Client: The target is the bacterial ribonuclease VapC: MIGLDTNVLARYYVADTADAESARQREAARRLIDSGAPLAVSKTALLELEWVMRGYYEFDPGRILRALRHLLALPYVEIEDRAAVEAALSHYESGLDFADAMHHAAYRQCRAMATFDDRRFARRAKRMGLTPPVVQPT

The starting minibinder is: MTAAQRFLRNPRRQRFLRFLARFLAREGADGISSGAVASFFRERLREYLASPLSAGLSPRERRDIRRALRALDRAVERHGDEDFERVFRQ

Co-folded model of the target and the binder:
Amino acid sequence: MIGLDTNVLARYYVADTADAESARQREAARRLIDSGAPLAVSKTALLELEWVMRGYYEFDPGRILRALRHLLALPYVEIEDRAAVEAALSHYESGLDFADAMHHAAYRQCRAMATFDDRRFARRAKRMGLTPPVVQPT
Amino acid sequence: MTAAQRFLRNPRRQRFLRFLARFLAREGADGISSGAVASFFRERLREYLASPLSAGLSPRERRDIRRALRALDRAVERHGDEDFERVFRQ
Repeated sequence: MIGLDTNVLARYYVADTADAESARQREAARRLIDSGAPLAVSKTALLELEWVMRGYYEFDPGRILRALRHLLALPYVEIEDRAAVEAALSHYESGLDFADAMHHAAYRQCRAMATFDDRRFARRAKRMGLTPPVVQPT
Repeated sequence: MTAAQRFLRNPRRQRFLRFLARFLAREGADGISSGAVASFFRERLREYLASPLSAGLSPRERRDIRRALRALDRAVERHGDEDFERVFRQ
């Protein structure tokens, strides 16, 4: 089983062929990911991929979501904590930031997620009616 | 103009960095496994604080960035300082 680093995933999903080395790396990534070999993707690699796609390549969330869903649909790819990742993608599609969605999804079997964060994440989680509810300790 | 300065000319990237800093200040850098990614965002956050753009940051946002930089320093120490362009462009 081969673990996929963020840069291999980025070469696969981003058509950045600015030079010959980028083109070689993209073709190598395509051969590996399309090979049918058993592959593994961690939650940290997914987070980093979204950050690179959004922060560096400036992709919109719809494009990023399509790439992440395609990756999860590959039959030879094992996703760390797949159920949590799938829940996070649903919330990401609904407008929650992906890192917040992934963090919240780690607590999906809890009665509540407690946080002192009273800003954008907590307010949005409340408006969306996320389960488990996000609460402030008192 | 440096790559970090060019990056920061984009308001969407500025907004993204403020989000990332807040997330890292809250959660730490355990979600980062790449030294190249850690080093990339560390450089951009350092530039954000050093530039005239910092005058537009709230005190909370400045604290978040400083805390995020400490978390990113630990991530770089843990995973190694790698050139983002070498790792992601190559």

Consultant: Every structure and effect on binding here is computed from a predicted complex, not measured.

Client: What does V37M/V87L/F88N do?

Consultant: Predicted affinity decreases sharply, and no reliable pose remains. The binder's Phe88 lay against the target's Thr6, Asn7, Ala10 and Val52, a patch that small, polar asparagine probably cannot cover. The other changes may contribute.

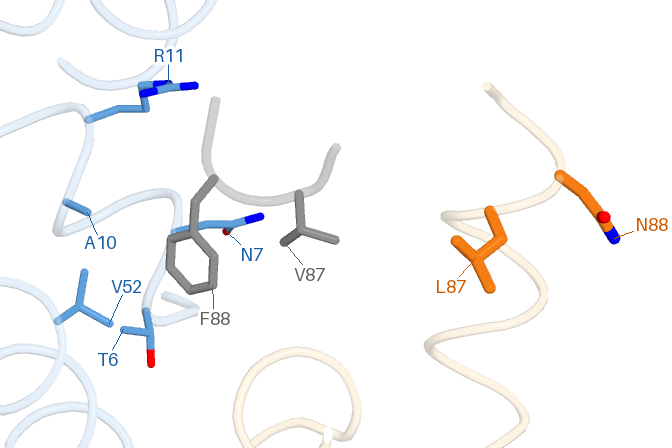
F88N and V87L on the earlier pose near target Thr6, Asn7, Ala10 and Val52, with old side chains gray, new ones orange and target residues blue. These views use one predicted model apiece and draw its polar contacts as dashes; the text follows the consensus of the predictions, so the two can differ.

Client: And R13M/R26K/F41G?

Consultant: It scores far below the running best. Methionine cannot keep binder Arg13's salt bridge to target Glu58 or its hydrogen bonds to the Gly55 and Tyr56 backbone. Glycine also removes a ring from target Trp51.

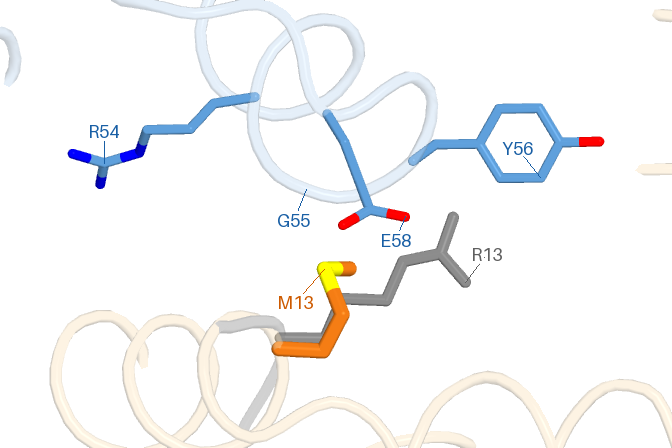
R13M on the earlier pose, near target Gly55, Tyr56 and Glu58.

Client: How does R22Q/F23I/F88E fare?

Consultant: It is predicted to diminish binding greatly. Glutamine forfeits the salt bridge to target Asp117, isoleucine replaces the ring on target Trp51 and Ala99, and glutamate brings charge to the patch under binder Phe88. Any could be responsible.

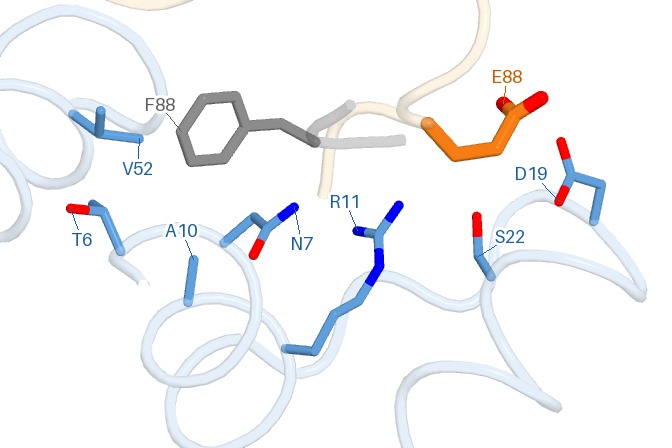
F88E on the earlier pose, near target Thr6, Asn7, Ala10 and Val52.

Client: What about N10K/Q90Y?

Consultant: Predicted affinity holds about level. In the binder's loops, Lys10 swaps a hydrogen bond to target Glu58 for a salt bridge, and Tyr90 reaches target Tyr56. Exposed contacts like these may add little, and neither change is kept.

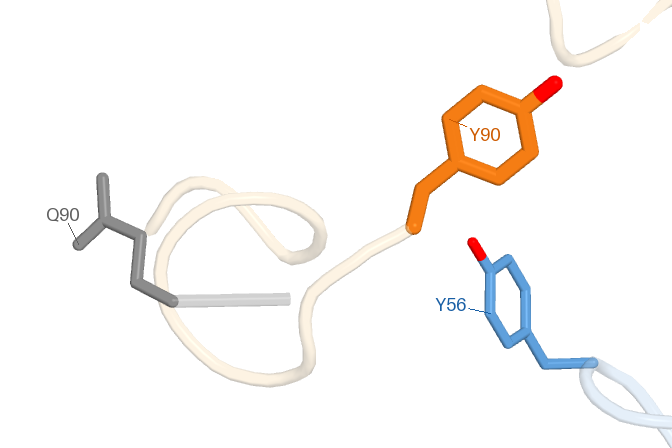
Q90Y by target Tyr56, with the old binder laid onto the new pose.

Client: Next is R22K/F23E.

Consultant: Predicted affinity falls steeply. Lysine retains the positive charge facing target Asp117, so suspicion falls on glutamate, which suits target Trp51 and Ala99 far less than phenylalanine.

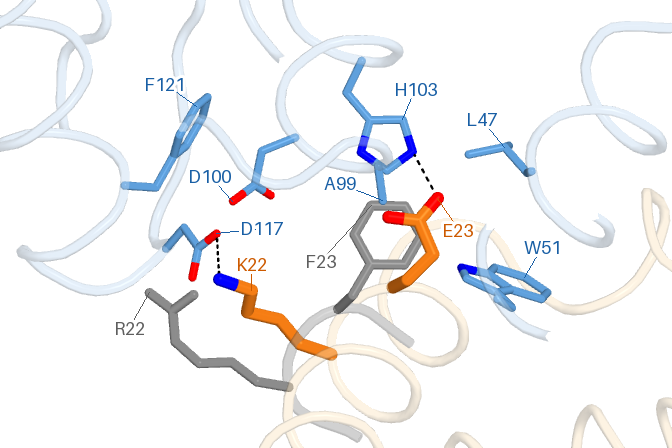
R22K and F23E near target Trp51, Ala99, Asp100 and Asp117.

Client: What comes of R22Y/R26K/V37R?

Consultant: It scores below the running best, with an uncertain pose. Binder Arg22 and Arg26 both paired with target Asp117, and tyrosine removes one of those charges. Arginine may also be too bulky where binder Val37 met target Glu48.

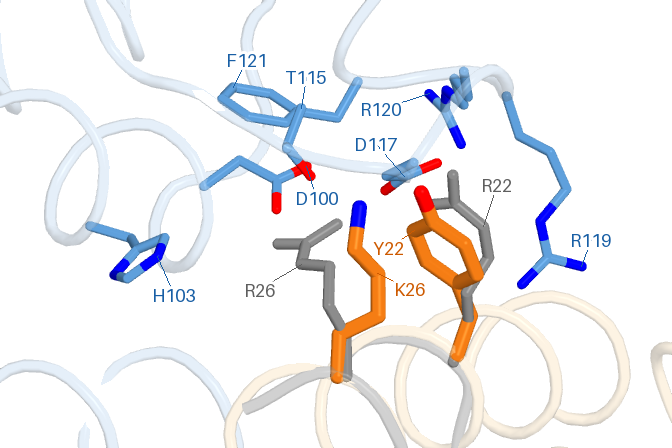
R22Y and R26K on the earlier pose, near target Asp100, His103 and Asp117.

Client: And D30S/S33K/F40I?

Consultant: Predicted affinity decreases. Binder Asp30 had no lasting contact, so the likelier costs are losing Ser33's hydroxyl beside target Glu48 and Phe40's ring against target Tyr56.

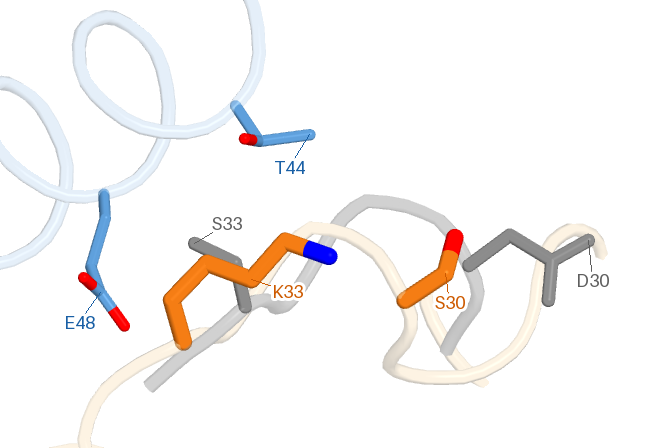
S33K and D30S near target Thr44 and Glu48.

Client: What happens with F7I/F41I?

Consultant: The pair is predicted to diminish binding. The binder's rings rested on target Gly55 and Trp51, respectively. Isoleucine is still hydrophobic, so shape and reach probably matter at one or both sites.

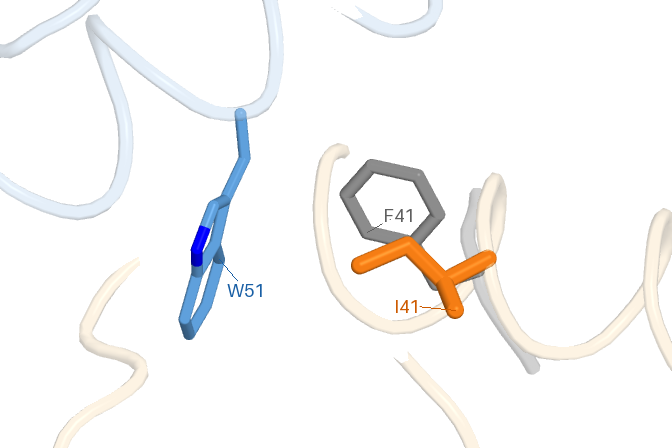
F41I beside target Trp51.

Client: How about R13H/R22Q/R60K?

Consultant: This round scores far below the running best. Shorter, mostly neutral histidine and uncharged glutamine are poor partners for target Glu58 and Asp117. Lysine at least preserves the charge facing target Asp118.

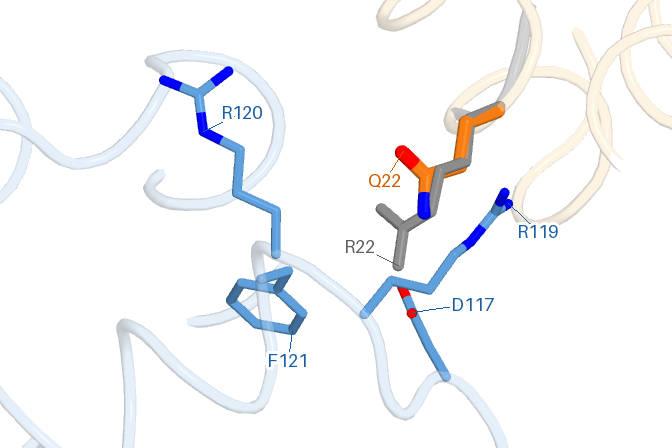
R22Q on the earlier pose, near target Asp117 and Arg120.

Client: What does F16Y/L20T/E27I give?

Consultant: A decrease in predicted affinity. Binder Phe16 and Leu20 both pressed on target Trp51, where added hydroxyls may be unwelcome. Isoleucine also gives up the hydrogen bond to target His103.

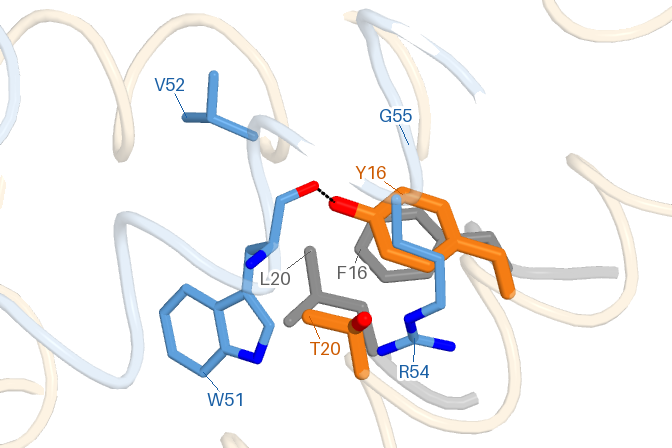
F16Y and L20T near target Trp51, Arg54 and Gly55.

Client: And G31T/R60Q?

Consultant: Predicted binding is essentially unchanged, and the running best stands. Binder Thr31 only grazes the target. Glutamine loses a salt bridge to target Asp118 but escapes the like charge of Arg119, so the effects may cancel.

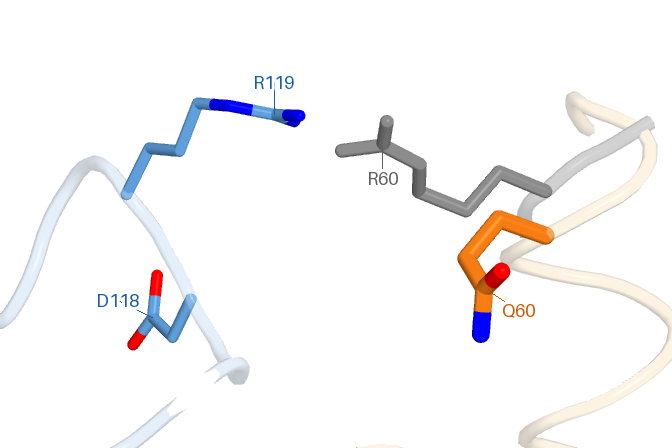
R60Q near target Asp118 and Arg119.

Client: What about L20Q/F88Y?

Consultant: Predicted affinity decreases greatly. Glutamine puts a polar amide against target Trp51, while tyrosine's hydroxyl may crowd the patch around target Ala10 and Val52. Their effects cannot be separated.

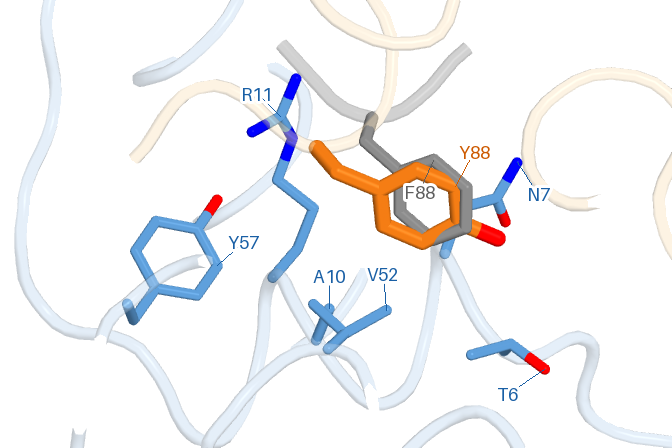
F88Y near target Thr6, Asn7, Ala10, Val52 and Tyr57.

Client: Next, R13H/F23N/R89H?

Consultant: It scores well below the running best. The binder gives up arginines paired with target Glu58 and Asp19, plus a ring on target Trp51. Positions 13 and 23 both figured in earlier large drops.

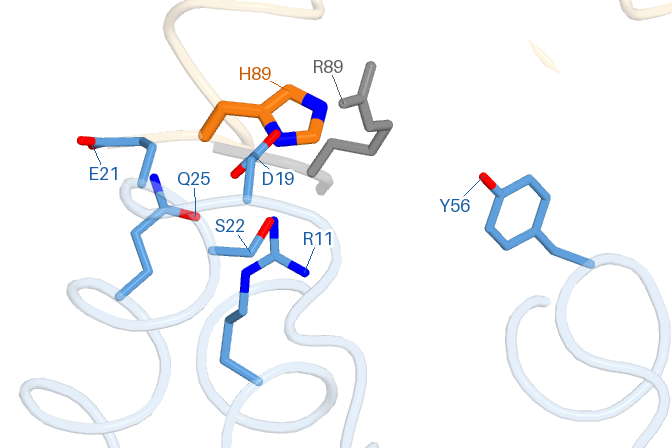
R89H on the earlier pose, near target Arg11, Asp19 and Ser22.

Client: What does R22K/I32V do?

Consultant: It is predicted to boost binding greatly and becomes the running best. Binder Lys22 bridges target Asp100 as well as Asp117, and Val32 touches target Glu48 alongside Trp51. The binder's Arg26 shifts from Asp100 to target His103, and its Phe23 gains target Leu47. Neither change can claim sole credit, but the result suggests F23E drove the earlier R22K/F23E drop.

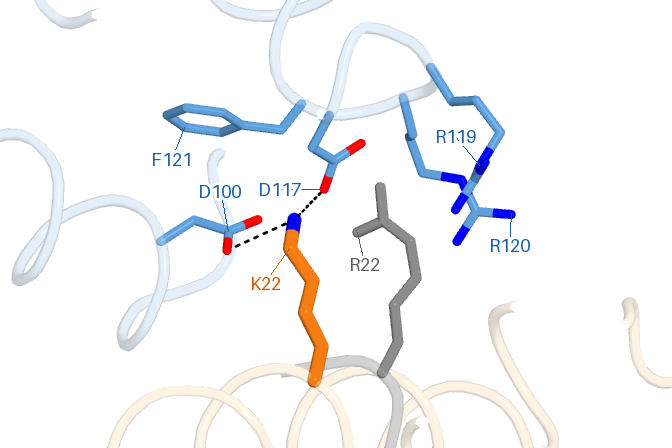
R22K near target Asp100 and Asp117.

Client: From there, R26F/V37Y?

Consultant: Predicted affinity drops sharply, leaving no dependable pose. Phenylalanine cannot keep binder Arg26's hydrogen bond to target His103, and tyrosine may be too large where Val37 now meets target Trp51.

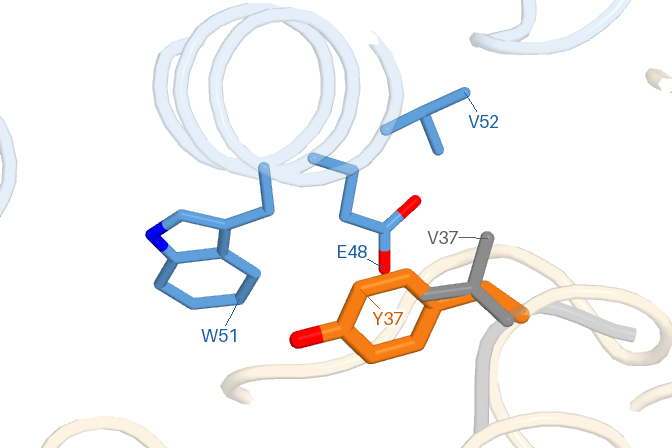
V37Y near target Glu48, Trp51 and Val52.

Client: And E85F/R86S?

Consultant: It scores far below the running best. Phenylalanine removes binder Glu85's hydrogen bond to target Tyr56. Binder Arg86 held target Arg11 through its backbone, which serine could also do, so the contacts explain this only partly.

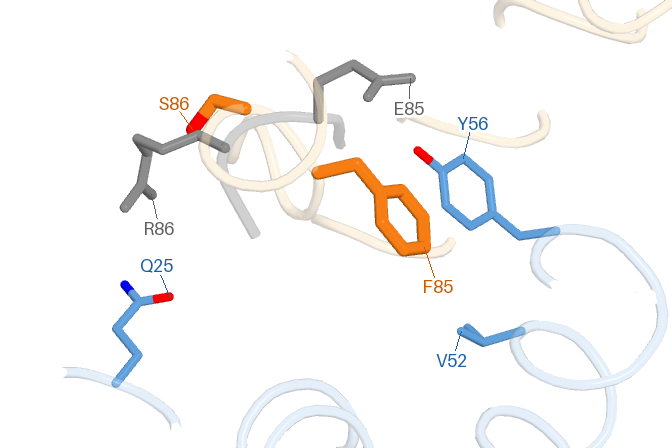
E85F and R86S near target Gln25, Val52 and Tyr56.

Client: How does Q14R/F19D/R89G fare?

Consultant: Predicted affinity increases, and all three changes are carried forward. Binder Asp19 trades packing on target Asp97 for a salt bridge to target Arg54, apparently tolerating Asp97's like charge. Binder Gly89 keeps the backbone hydrogen bond to target Arg11, and binder Arg14 makes no lasting contact. The salt bridge is a plausible, unisolated cause.

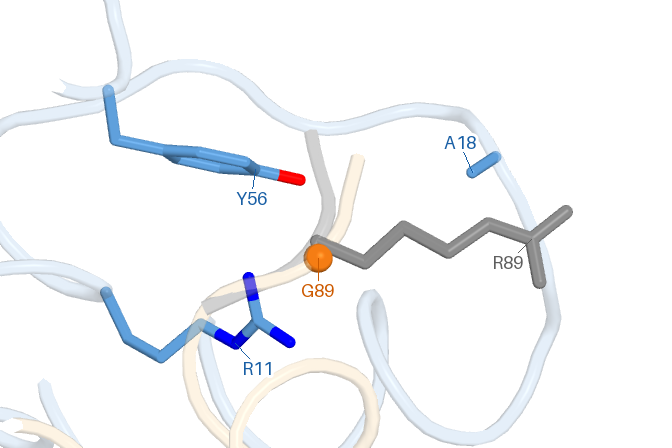
R89G near target Arg11, Ala18 and Tyr56.

Client: What about S34N/E82Q?

Consultant: It scores above the running best and replaces it. Binder Asn34 retains the backbone hydrogen bond to target Glu48, and its longer side chain reaches target Asp5. Binder Gln82 has no steady contact, though shedding its charge may help, and binder Arg86 gains a salt bridge to target Glu21.

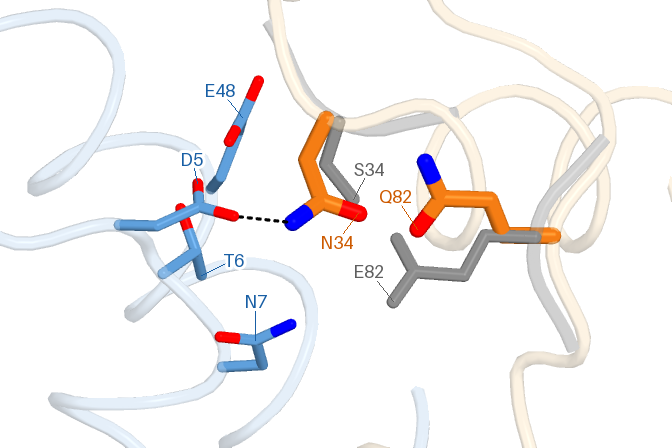
S34N and E82Q near target Asp5, Asn7 and Glu48.

Client: And S33E/N34Y/F84Q?

Consultant: It is predicted to diminish binding severely. Glutamate probably repels target Glu48, tyrosine replaces the amide bonded to target Asp5, and glutamine removes a ring from target Val52 and Tyr56.

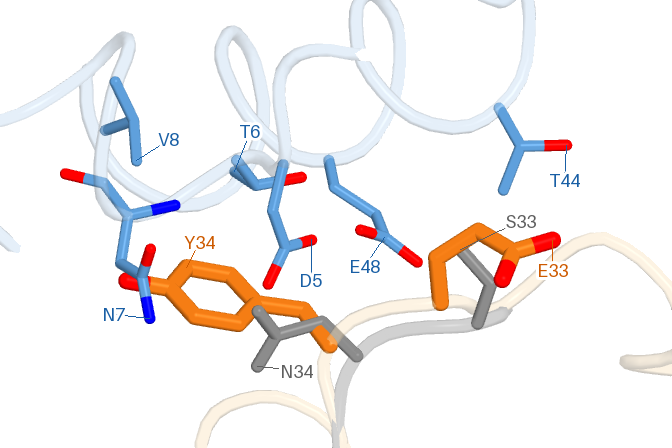
N34Y and S33E on the earlier pose, near target Asp5 and Glu48.

Client: Which design is best overall?

Consultant: The one carrying Q14R/F19D/R22K/I32V/S34N/E82Q/R89G, which scores far above the start and has a confidently predicted interface.

Its sequence is: MTAAQRFLRNPRRRRFLRDLAKFLAREGADGVSNGAVASFFRERLREYLASPLSAGLSPRERRDIRRALRALDRAVERHGDQDFERVFGQ

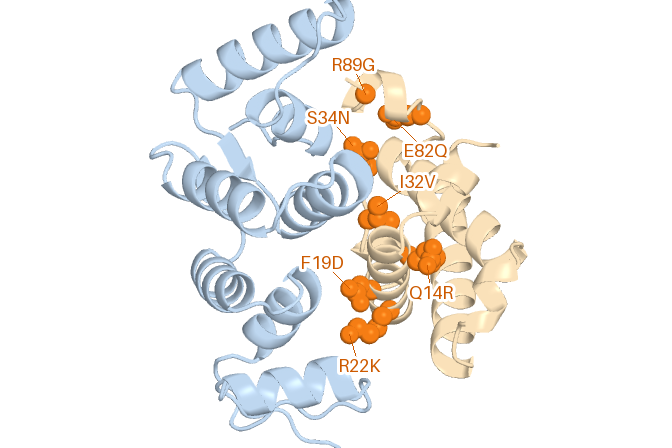
The final complex, with the target pale blue, the binder pale orange and side chains that differ from the start as orange spheres.

Client: So what does this target want from a binder?

Consultant: The predictions favor hydrophobic cover for target Trp51, supplied by binder Phe16, Leu20, Phe23, Val32, Val37 and Phe41. They also favor rings at binder positions 40 and 84 against target Tyr56, and Phe88 by target Ala10 and Val52.

Around that core, they favor matched polar partners: binder Arg13 for target Glu58, Lys22 for target Asp100 and Asp117, Asp19 for target Arg54 and Arg120, and Asn34 for target Asp5. Binder positions 10, 31, 60 and 90 look more tolerant.

They disfavor polar or smaller replacements for the core rings, bulk at binder position 37, and loss of positive charge at 13 or 22. Since changes always came in groups, each single-position preference remains an inference.